User: The target is a GrpB family protein from Clostridium, and the site is a surface formed by strands, loops and helices. The binder is a nanobody, with residues numbered sequentially along each chain.

Target sequence: MIGLKRGTVQLENHSIEWEENAKKTIEKLMNIFGDKAVDIQHIGSTSLKDLKAKPIIDIVVGVKSFYDVLEVIPVLKSNGFIHKNLNDNEKHMFFSSGDYEKDIRTHHIHVNIYGDDEWNNYIKFRDTLNKNQGIRKEYEKLKLNLLEKFPNDRDKYTEMKADFIKKVLCM

Starting nanobody: QVQLQESGGGLVQAGGSLRLSCAASGSISSDAQLTWYRQAPGKQREWVATMAVNRRIFYASSVEGRFTLSRDNAKNTVYLQMNSLKPEDTAVYYCNLRQGYDSYWGQGTQVTVSS

Folding the sequences together gives this model.
């Protein structure tokens, strides 16, 4: 299944549905962004082989300029991708999708300048874990332990993964 | 394993031209993505240009119109033609190859543009 109520943490078994949904979502985003996007990729835990994850599809869009993104915000909204400008910073724009009536989020869309540090870090983390089963199983064990400790605190769950993520990126 | 070797850097006056080469050992697969980056002293590495897997070519705004990316499949080499060079283009230029889950970097070639 895809989607998680905001503010909660629940891990699901890996599902081919995640890859299929990410592919369709990327195709939709490619149509919206056109030549403004250099690349669009499935990232985060749902892009990792054989690993339990929160059922939220993370996608990163690598763009040439944030000014270009401003032009497509209305089209993104009409396609269900809501700009969350409070989550933006100088290097990052953020959009989400889901069933807002039920307070459920299904997709997180990260927009970065293509090739910047954050773009490269998303890709390196995914690729390192998909290449190395031992590291991937270590990550799953960590997530399960944190879920036991922080089952209703998505922010704390995310914060406590940061040291592991930094370790992988320094590999 | 793939090894990349950049060449063609050097000292040039503002307004001049250089052509950088990135030669790969062995064959570059059809799904490989080739990217040029540059890094000036004291700055983060900056994206310059990408030849994507579908052979579309993208340029950073700072170089679009002045730099041209091309490749010679017979020589297994990607070129970056740099025209109308500015002092701000001074950097070490790196090529990167991404293929499957692997990422390969060259050692870099210095480009210095004098005013």
């Amino acid at each position: 299944m895809i989607g998680l109520k905001r503010g909660t943490v629940q891990l699901e078994n890996h599902s081919i549905e995640w890859e299929e949904n990410a592919k369709k979502t990327i195709e939709k985003l490619m149509n919206i962004f056109g030549d403004k996007a250099v690349d669009i990729q499935h990232i985060g835990s749902t892009s990792l082989k054989d690993l339990k994850a929160k059922p939220i599809i993370d996608i990163v869009v690598g763009v040439k300029s944030f000014y270009d993104v401003l032009e497509v915000i209305p089209v993104l909204k009409s396609n269900g991708f809501i700009h969350k400008n409070l989550n933006d910073n100088e290097k990052h724009m953020f959009f989400s999708s889901g069933d807002y009536e039920k307070d459920i989020r299904t997709h997180h869309i990260h927009v970065n300048i293509y090739g910047d540090d954050e773009w490269n870090n998303y890709i390196k983390f995914r690729d390192t874990l998909n290449k190395n089963q031992g590291i991937r199983k270590e990550y799953e064990k960590l997530k399960l332990n944190l879920l036991e400790k922080f089952p209703n605190d998505r922010d704390k769950y995310t914060e406590m993964k940061a040291d592991f993520i930094k370790k992988v990126l320094c590999m | 394993q793939v090894q990349l070797q950049e060449s063609g850097g050097g000292l040039v006056q503002a307004g001049g031209s250089l052509r950088l080469s990135c030669a790969a050992s062995g064959s570059i697969s059809s799904d490989a993505q080739l990217t040029w980056y540059r890094q000036a002293p004291g700055k983060q590495r900056e994206w310059v240009a990408t030849m994507a897997v579908n052979r579309r070519i993208f340029y950073a705004s700072s170089v679009e119109g002045r730099f041209t990316l091309s490749r010679d499949n017979a020589k297994n080499t990607v070129y970056l033609q740099m025209n109308s060079l500015k002092p701000e283009d001074t950097a070490v230029y790196y090529c990167n190859l991404r293929q499957g889950y692997d990422s390969y970097w060259g050692q870099g070639t210095q480009v210095t543009v004098s005013s």

How do they meet at the outset?

Reply: All structures and outcomes here are computed predictions, with no binding measured in an experiment. The nanobody's framework W47 rests against target V38, K64 and Y114, and its Y37 against target G115. Q33 in CDR1 hydrogen-bonds to target Y114, while F58 in CDR2 touches target V38. In CDR3, R98 forms a salt bridge with target D127 but lies near the similarly charged target R126. Binder Y101 lies against target D127, N130 and K131, and binder D102 pairs with that lysine.

User: What happens with Y59F in CDR2 and Y101T in CDR3?

Reply: The variant comes out behind the starting design in the prediction. Binder Y59 only grazes target K64, whereas Y101 offers a broad ring to target D127, N130 and K131. Threonine probably covers less of that surface, but the variant has no reliable pose, and neither swap can be blamed alone.

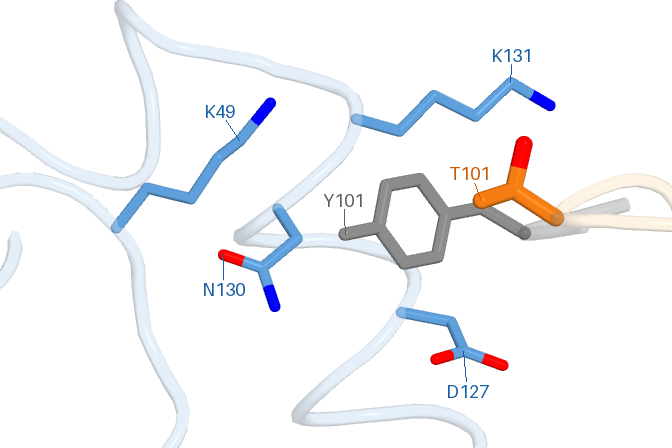
Y101T overlaid on the earlier pose near target K49, D127, N130 and K131, with the old side chain gray, the new one orange and target residues blue. Each close-up shows one of several predicted models, with close polar atoms joined by dashes; the text goes by what most predictions agree on, which may be fewer bonds.

User: How about R98G with Y101W, both in CDR3?

Reply: The modelled interface deteriorates, so the starting design remains the baseline. Glycine removes the possible repulsion from target R126, but also the salt bridge to target D127, while tryptophan enlarges the ring at binder position 101. The binding arrangement is too uncertain to show new contacts.

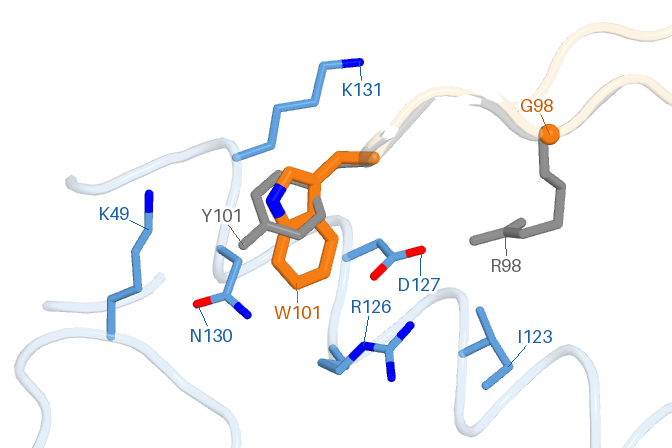
R98G and Y101W overlaid on the earlier pose, near target R126, D127, N130 and K131.

User: And Q33V in CDR1 with A52N in CDR2?

Reply: This pair is predicted to stabilize the complex greatly and becomes the baseline. Binder position 33 trades its hydrogen bond to target Y114 for packing against target D39. Binder N52 hydrogen-bonds to the backbone of target A37 and V38, something alanine's methyl group cannot do.

The nanobody also shifts, bringing its T50, V53 and R56 onto target V38, M30 and D35, respectively. Binder W47 leaves target V38, and binder R98 loses both its bridge to target D127 and its proximity to target R126. The gain could come from either swap or from the resettling they cause together.

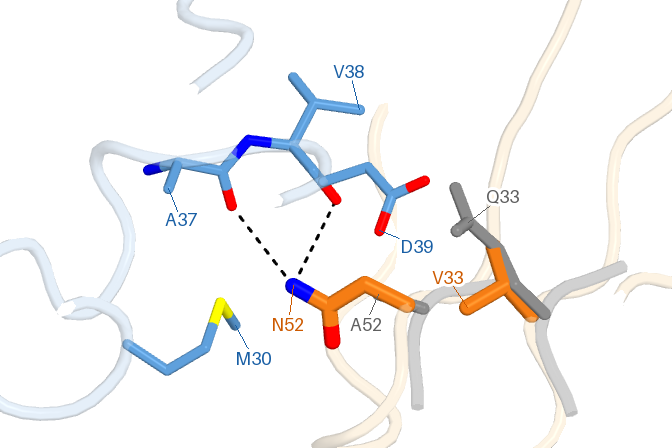
Q33V and A52N near target M30, A37, V38 and D39, with the old binder overlaid on the new pose.

User: What does V53S do in CDR2?

Reply: It falls behind the baseline in the prediction. Valine lies against the nonpolar target M30, whereas the smaller, polar serine finds no steady partner. The pose moves, and despite some new packing elsewhere, binder V33, N52 and R56 lose contacts with target D39, A37 and D35, respectively. The hydrophobic contact may help seat the loop.

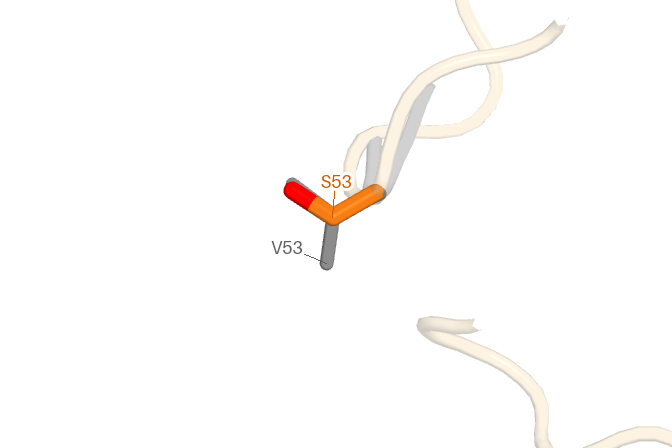
V53S, with the old binder overlaid on the new pose and no target residue near enough to draw.

User: What about V33H in CDR1?

Reply: The modelled interface deteriorates sharply. Histidine keeps valine's contact with target D39 and adds a hydrogen bond to target Y114, so the contacts do not explain the loss. A larger, polar ring may simply be harder to accommodate here.

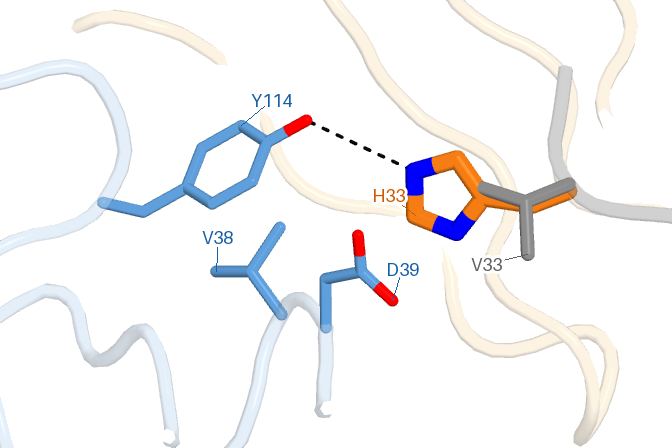
V33H beside target V38, D39 and Y114.

User: How does N52E in CDR2 fare?

Reply: It is predicted to destabilize the complex severely, and no dependable pose emerges. Asparagine's amide can donate hydrogen bonds to the backbone at target A37 and V38. Glutamate cannot, and it may also bring an unwelcome negative charge near target D39.

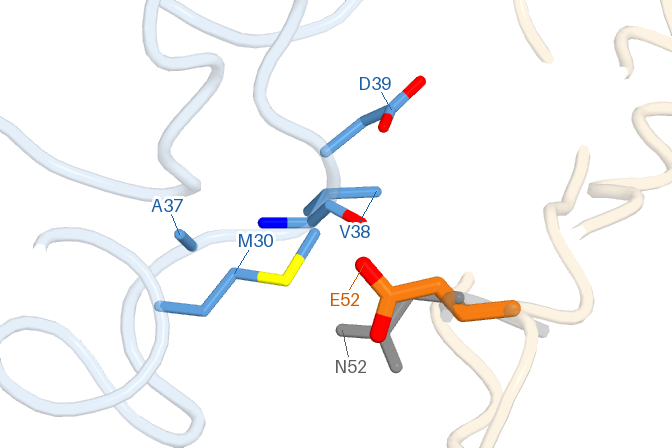
N52E beside target M30, A37, V38 and D39.

User: Suppose V33A in CDR1 is combined with Y59M in CDR2?

Reply: That variant comes out far behind in the prediction. Alanine trims the side chain that meets target D39. Methionine replaces a tyrosine whose hydrogen bond to target K64 involves backbone and could in principle survive. Lost packing is a plausible cause, but the placement is uncertain and the two effects cannot be separated.

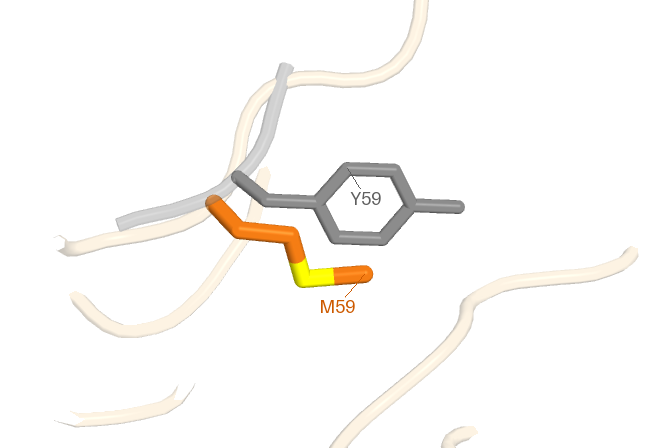
Y59M, with no target residue near enough to draw.

User: What follows from N52I and R56K, both in CDR2?

Reply: The modelled interface deteriorates greatly. Isoleucine's side chain cannot reproduce asparagine's hydrogen bonds to the target backbone. Lysine keeps the positive charge but lacks the broad, flat tip of the arginine, which touches and pairs with target D35. Either change could matter, and there is no trustworthy pose to inspect.

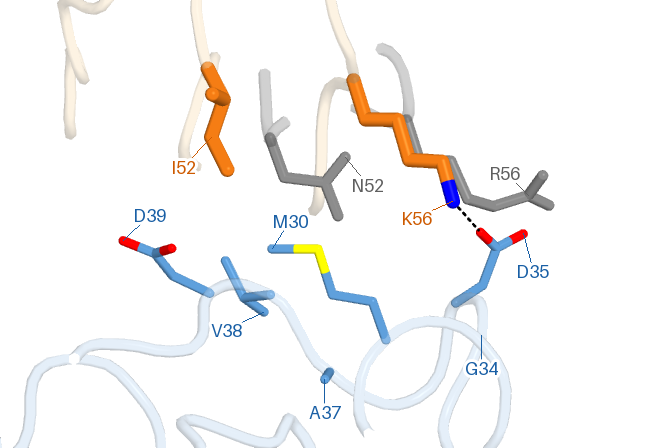
N52I and R56K near target M30, D35, A37, V38 and D39.

User: And V33F in CDR1?

Reply: The prediction puts it far behind the baseline, with no clear binding arrangement. Phenylalanine is hydrophobic like valine but much bulkier. Together with the histidine result, this suggests limited room beside target D39.

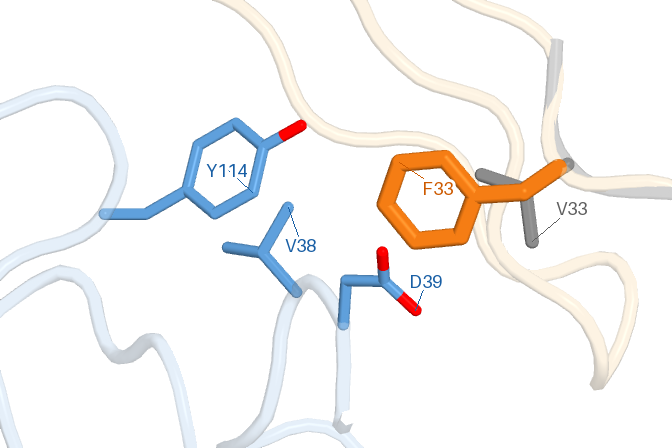
V33F overlaid on the earlier pose, near target V38, D39 and Y114.

User: What does Y59D do in CDR2?

Reply: The modelled interface improves, and this variant becomes the baseline. Aspartate preserves the backbone hydrogen bond with target K64 and adds a salt bridge to it. The binder's own E64 gives up its bridge to that lysine, and binder N52 loses its bond to target V38. The new charge pair apparently outweighs those losses.

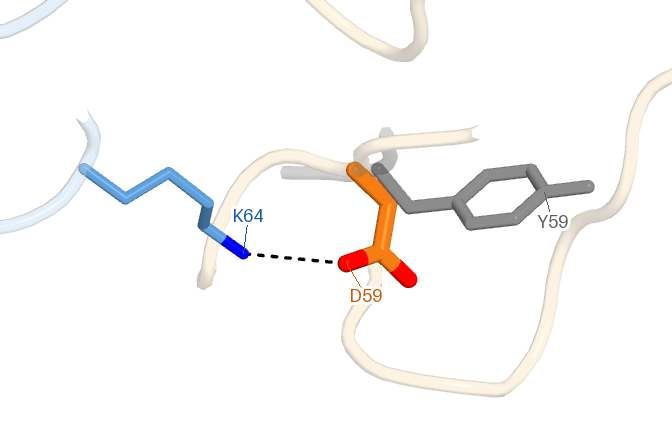
Y59D beside target K64.

User: How about D59N in CDR2 with Y101W in CDR3?

Reply: Together they are predicted to destabilize the complex strongly. Neutral asparagine retains the backbone bond to target K64 but loses the salt bridge. In this baseline, binder Y101 lies against target E19 and H42 and hydrogen-bonds to the histidine, while tryptophan keeps only the H42 packing. Each swap removes a polar interaction, so both may contribute.

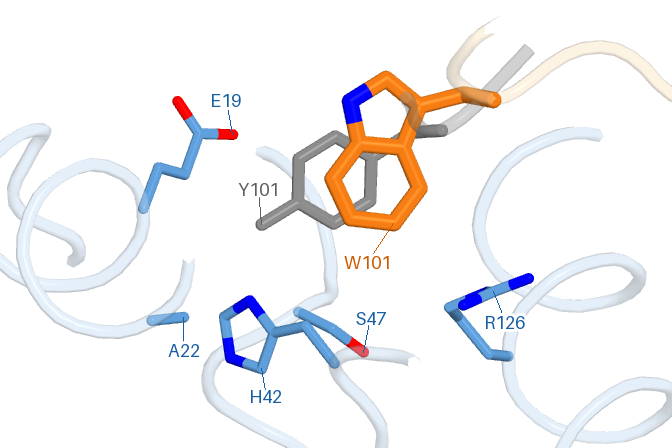
Y101W near target E19, H42 and R126.

User: What happens with S29P in CDR1 and T50V in CDR2?

Reply: The variant comes out ahead in the prediction, and both swaps join the baseline. Valine replaces threonine's hydroxyl with a methyl group, keeping contact with target V38 and adding target Y114, a plausible match for those nonpolar surfaces. Binder Y101 also gains contact with target R126. Neither serine nor proline at binder position 29 steadily touches the target, but proline could stiffen the loop, so the credit cannot go to valine alone.

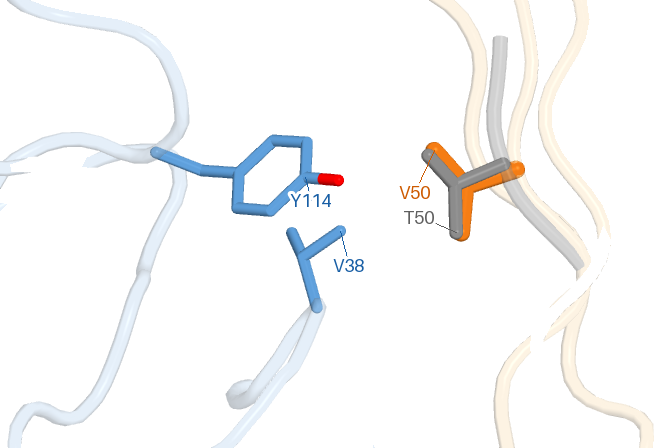
T50V beside target V38 and Y114.

User: And N54P with F58I, both in CDR2?

Reply: The modelled interface deteriorates. Proline settles against target M30, which asparagine only brushes, but binder V53 loses its contact there. Isoleucine keeps target V38 and reaches K64, while giving up the ring's contacts with target D35 and A37. Elsewhere, binder W47 gains contacts with target V38 and the Y114 backbone, and binder Y101 leaves target E19. Reduced aromatic coverage may matter, though neither swap is isolated.

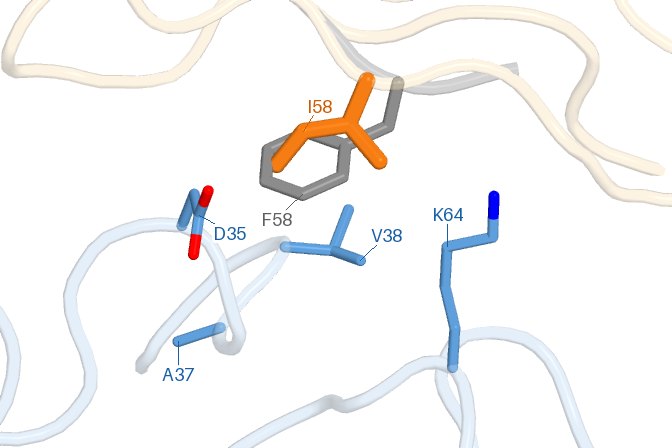
F58I near target D35, A37, V38 and K64.

User: What about the CDR2 neighbours N52S and V53P?

Reply: They come out behind in the prediction. Proline maintains the contact with target M30, but serine merely grazes target V38 and lacks asparagine's bond to the target A37 backbone. Binder V33 also loses target D39. Serine may be too short, or proline may reshape the loop.

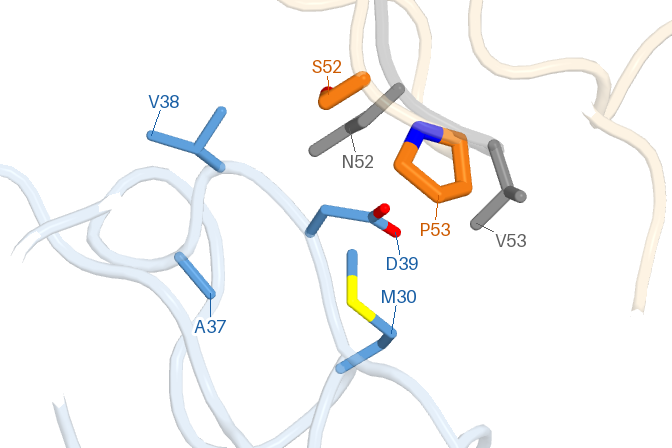
N52S and V53P near target M30, A37, V38 and D39.

User: How do F58Y in CDR2 and R98S in CDR3 fare?

Reply: They are predicted to destabilize the complex greatly. In the baseline, binder R98 forms a salt bridge with target D39 and leans on target Q41, and serine has neither its charge nor its reach. Tyrosine adds a hydroxyl to the ring that covers target D35, A37 and V38. Without a reliable pose, lost charge pairing and crowding both remain guesses.

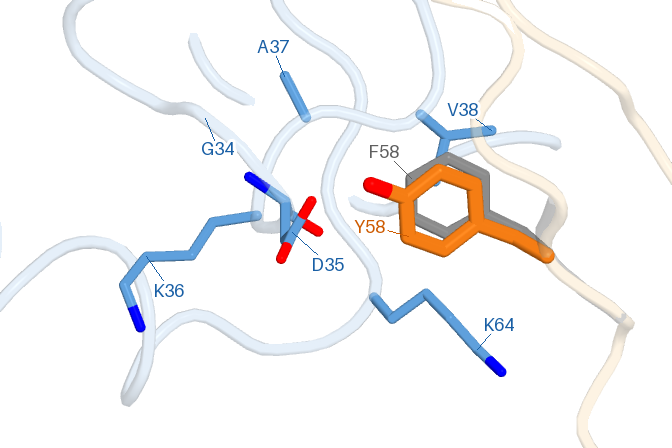
F58Y overlaid on the earlier pose, near target D35, A37, V38 and K64.

User: Which design is best overall?

Reply: The one carrying S29P, Q33V, T50V, A52N and Y59D. It comes out far ahead of the start in the prediction, with a confidently modelled interface.

Its sequence: QVQLQESGGGLVQAGGSLRLSCAASGSIPSDAVLTWYRQAPGKQREWVAVMNVNRRIFDASSVEGRFTLSRDNAKNTVYLQMNSLKPEDTAVYYCNLRQGYDSYWGQGTQVTVSS

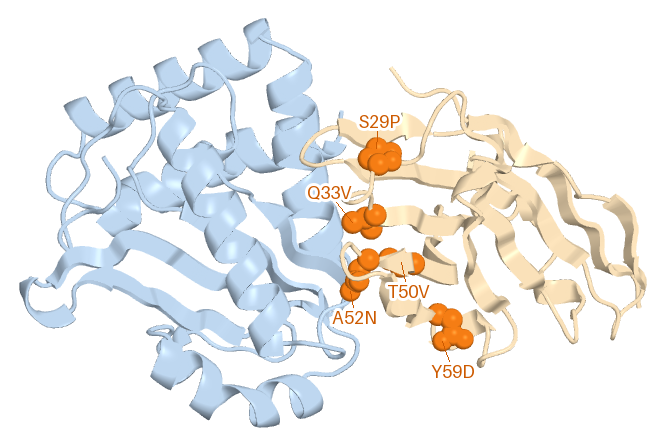
The whole final complex, with the target pale blue, the binder pale orange and side chains that differ from the start as orange spheres.

User: What does this target want from a binder?

Reply: The predictions favor compact nonpolar side chains at binder positions 33, 50 and 53, where valines meet target D39, the V38 and Y114 pair, and M30, respectively. They also favor asparagine at binder position 52, bonding to the target A37 backbone.

Complementary charges accompany that patch, with binder R56, D59 and R98 pairing with target D35, K64 and D39. Aromatic rings supply broader packing: binder W47 on target Y114, binder F58 across target D35, A37 and V38, and binder Y101 against target E19, H42 and R126, with a hydrogen bond to H42.

On the binder, single swaps argue against bulky rings at 33, glutamate at 52 and serine at 53. Paired swaps suggest, less directly, avoiding alanine at 33, loss of charge at 59 or 98, and replacement of the rings at 58 and 101. An added contact is not enough by itself, since several variants gain one and still fall behind in the prediction.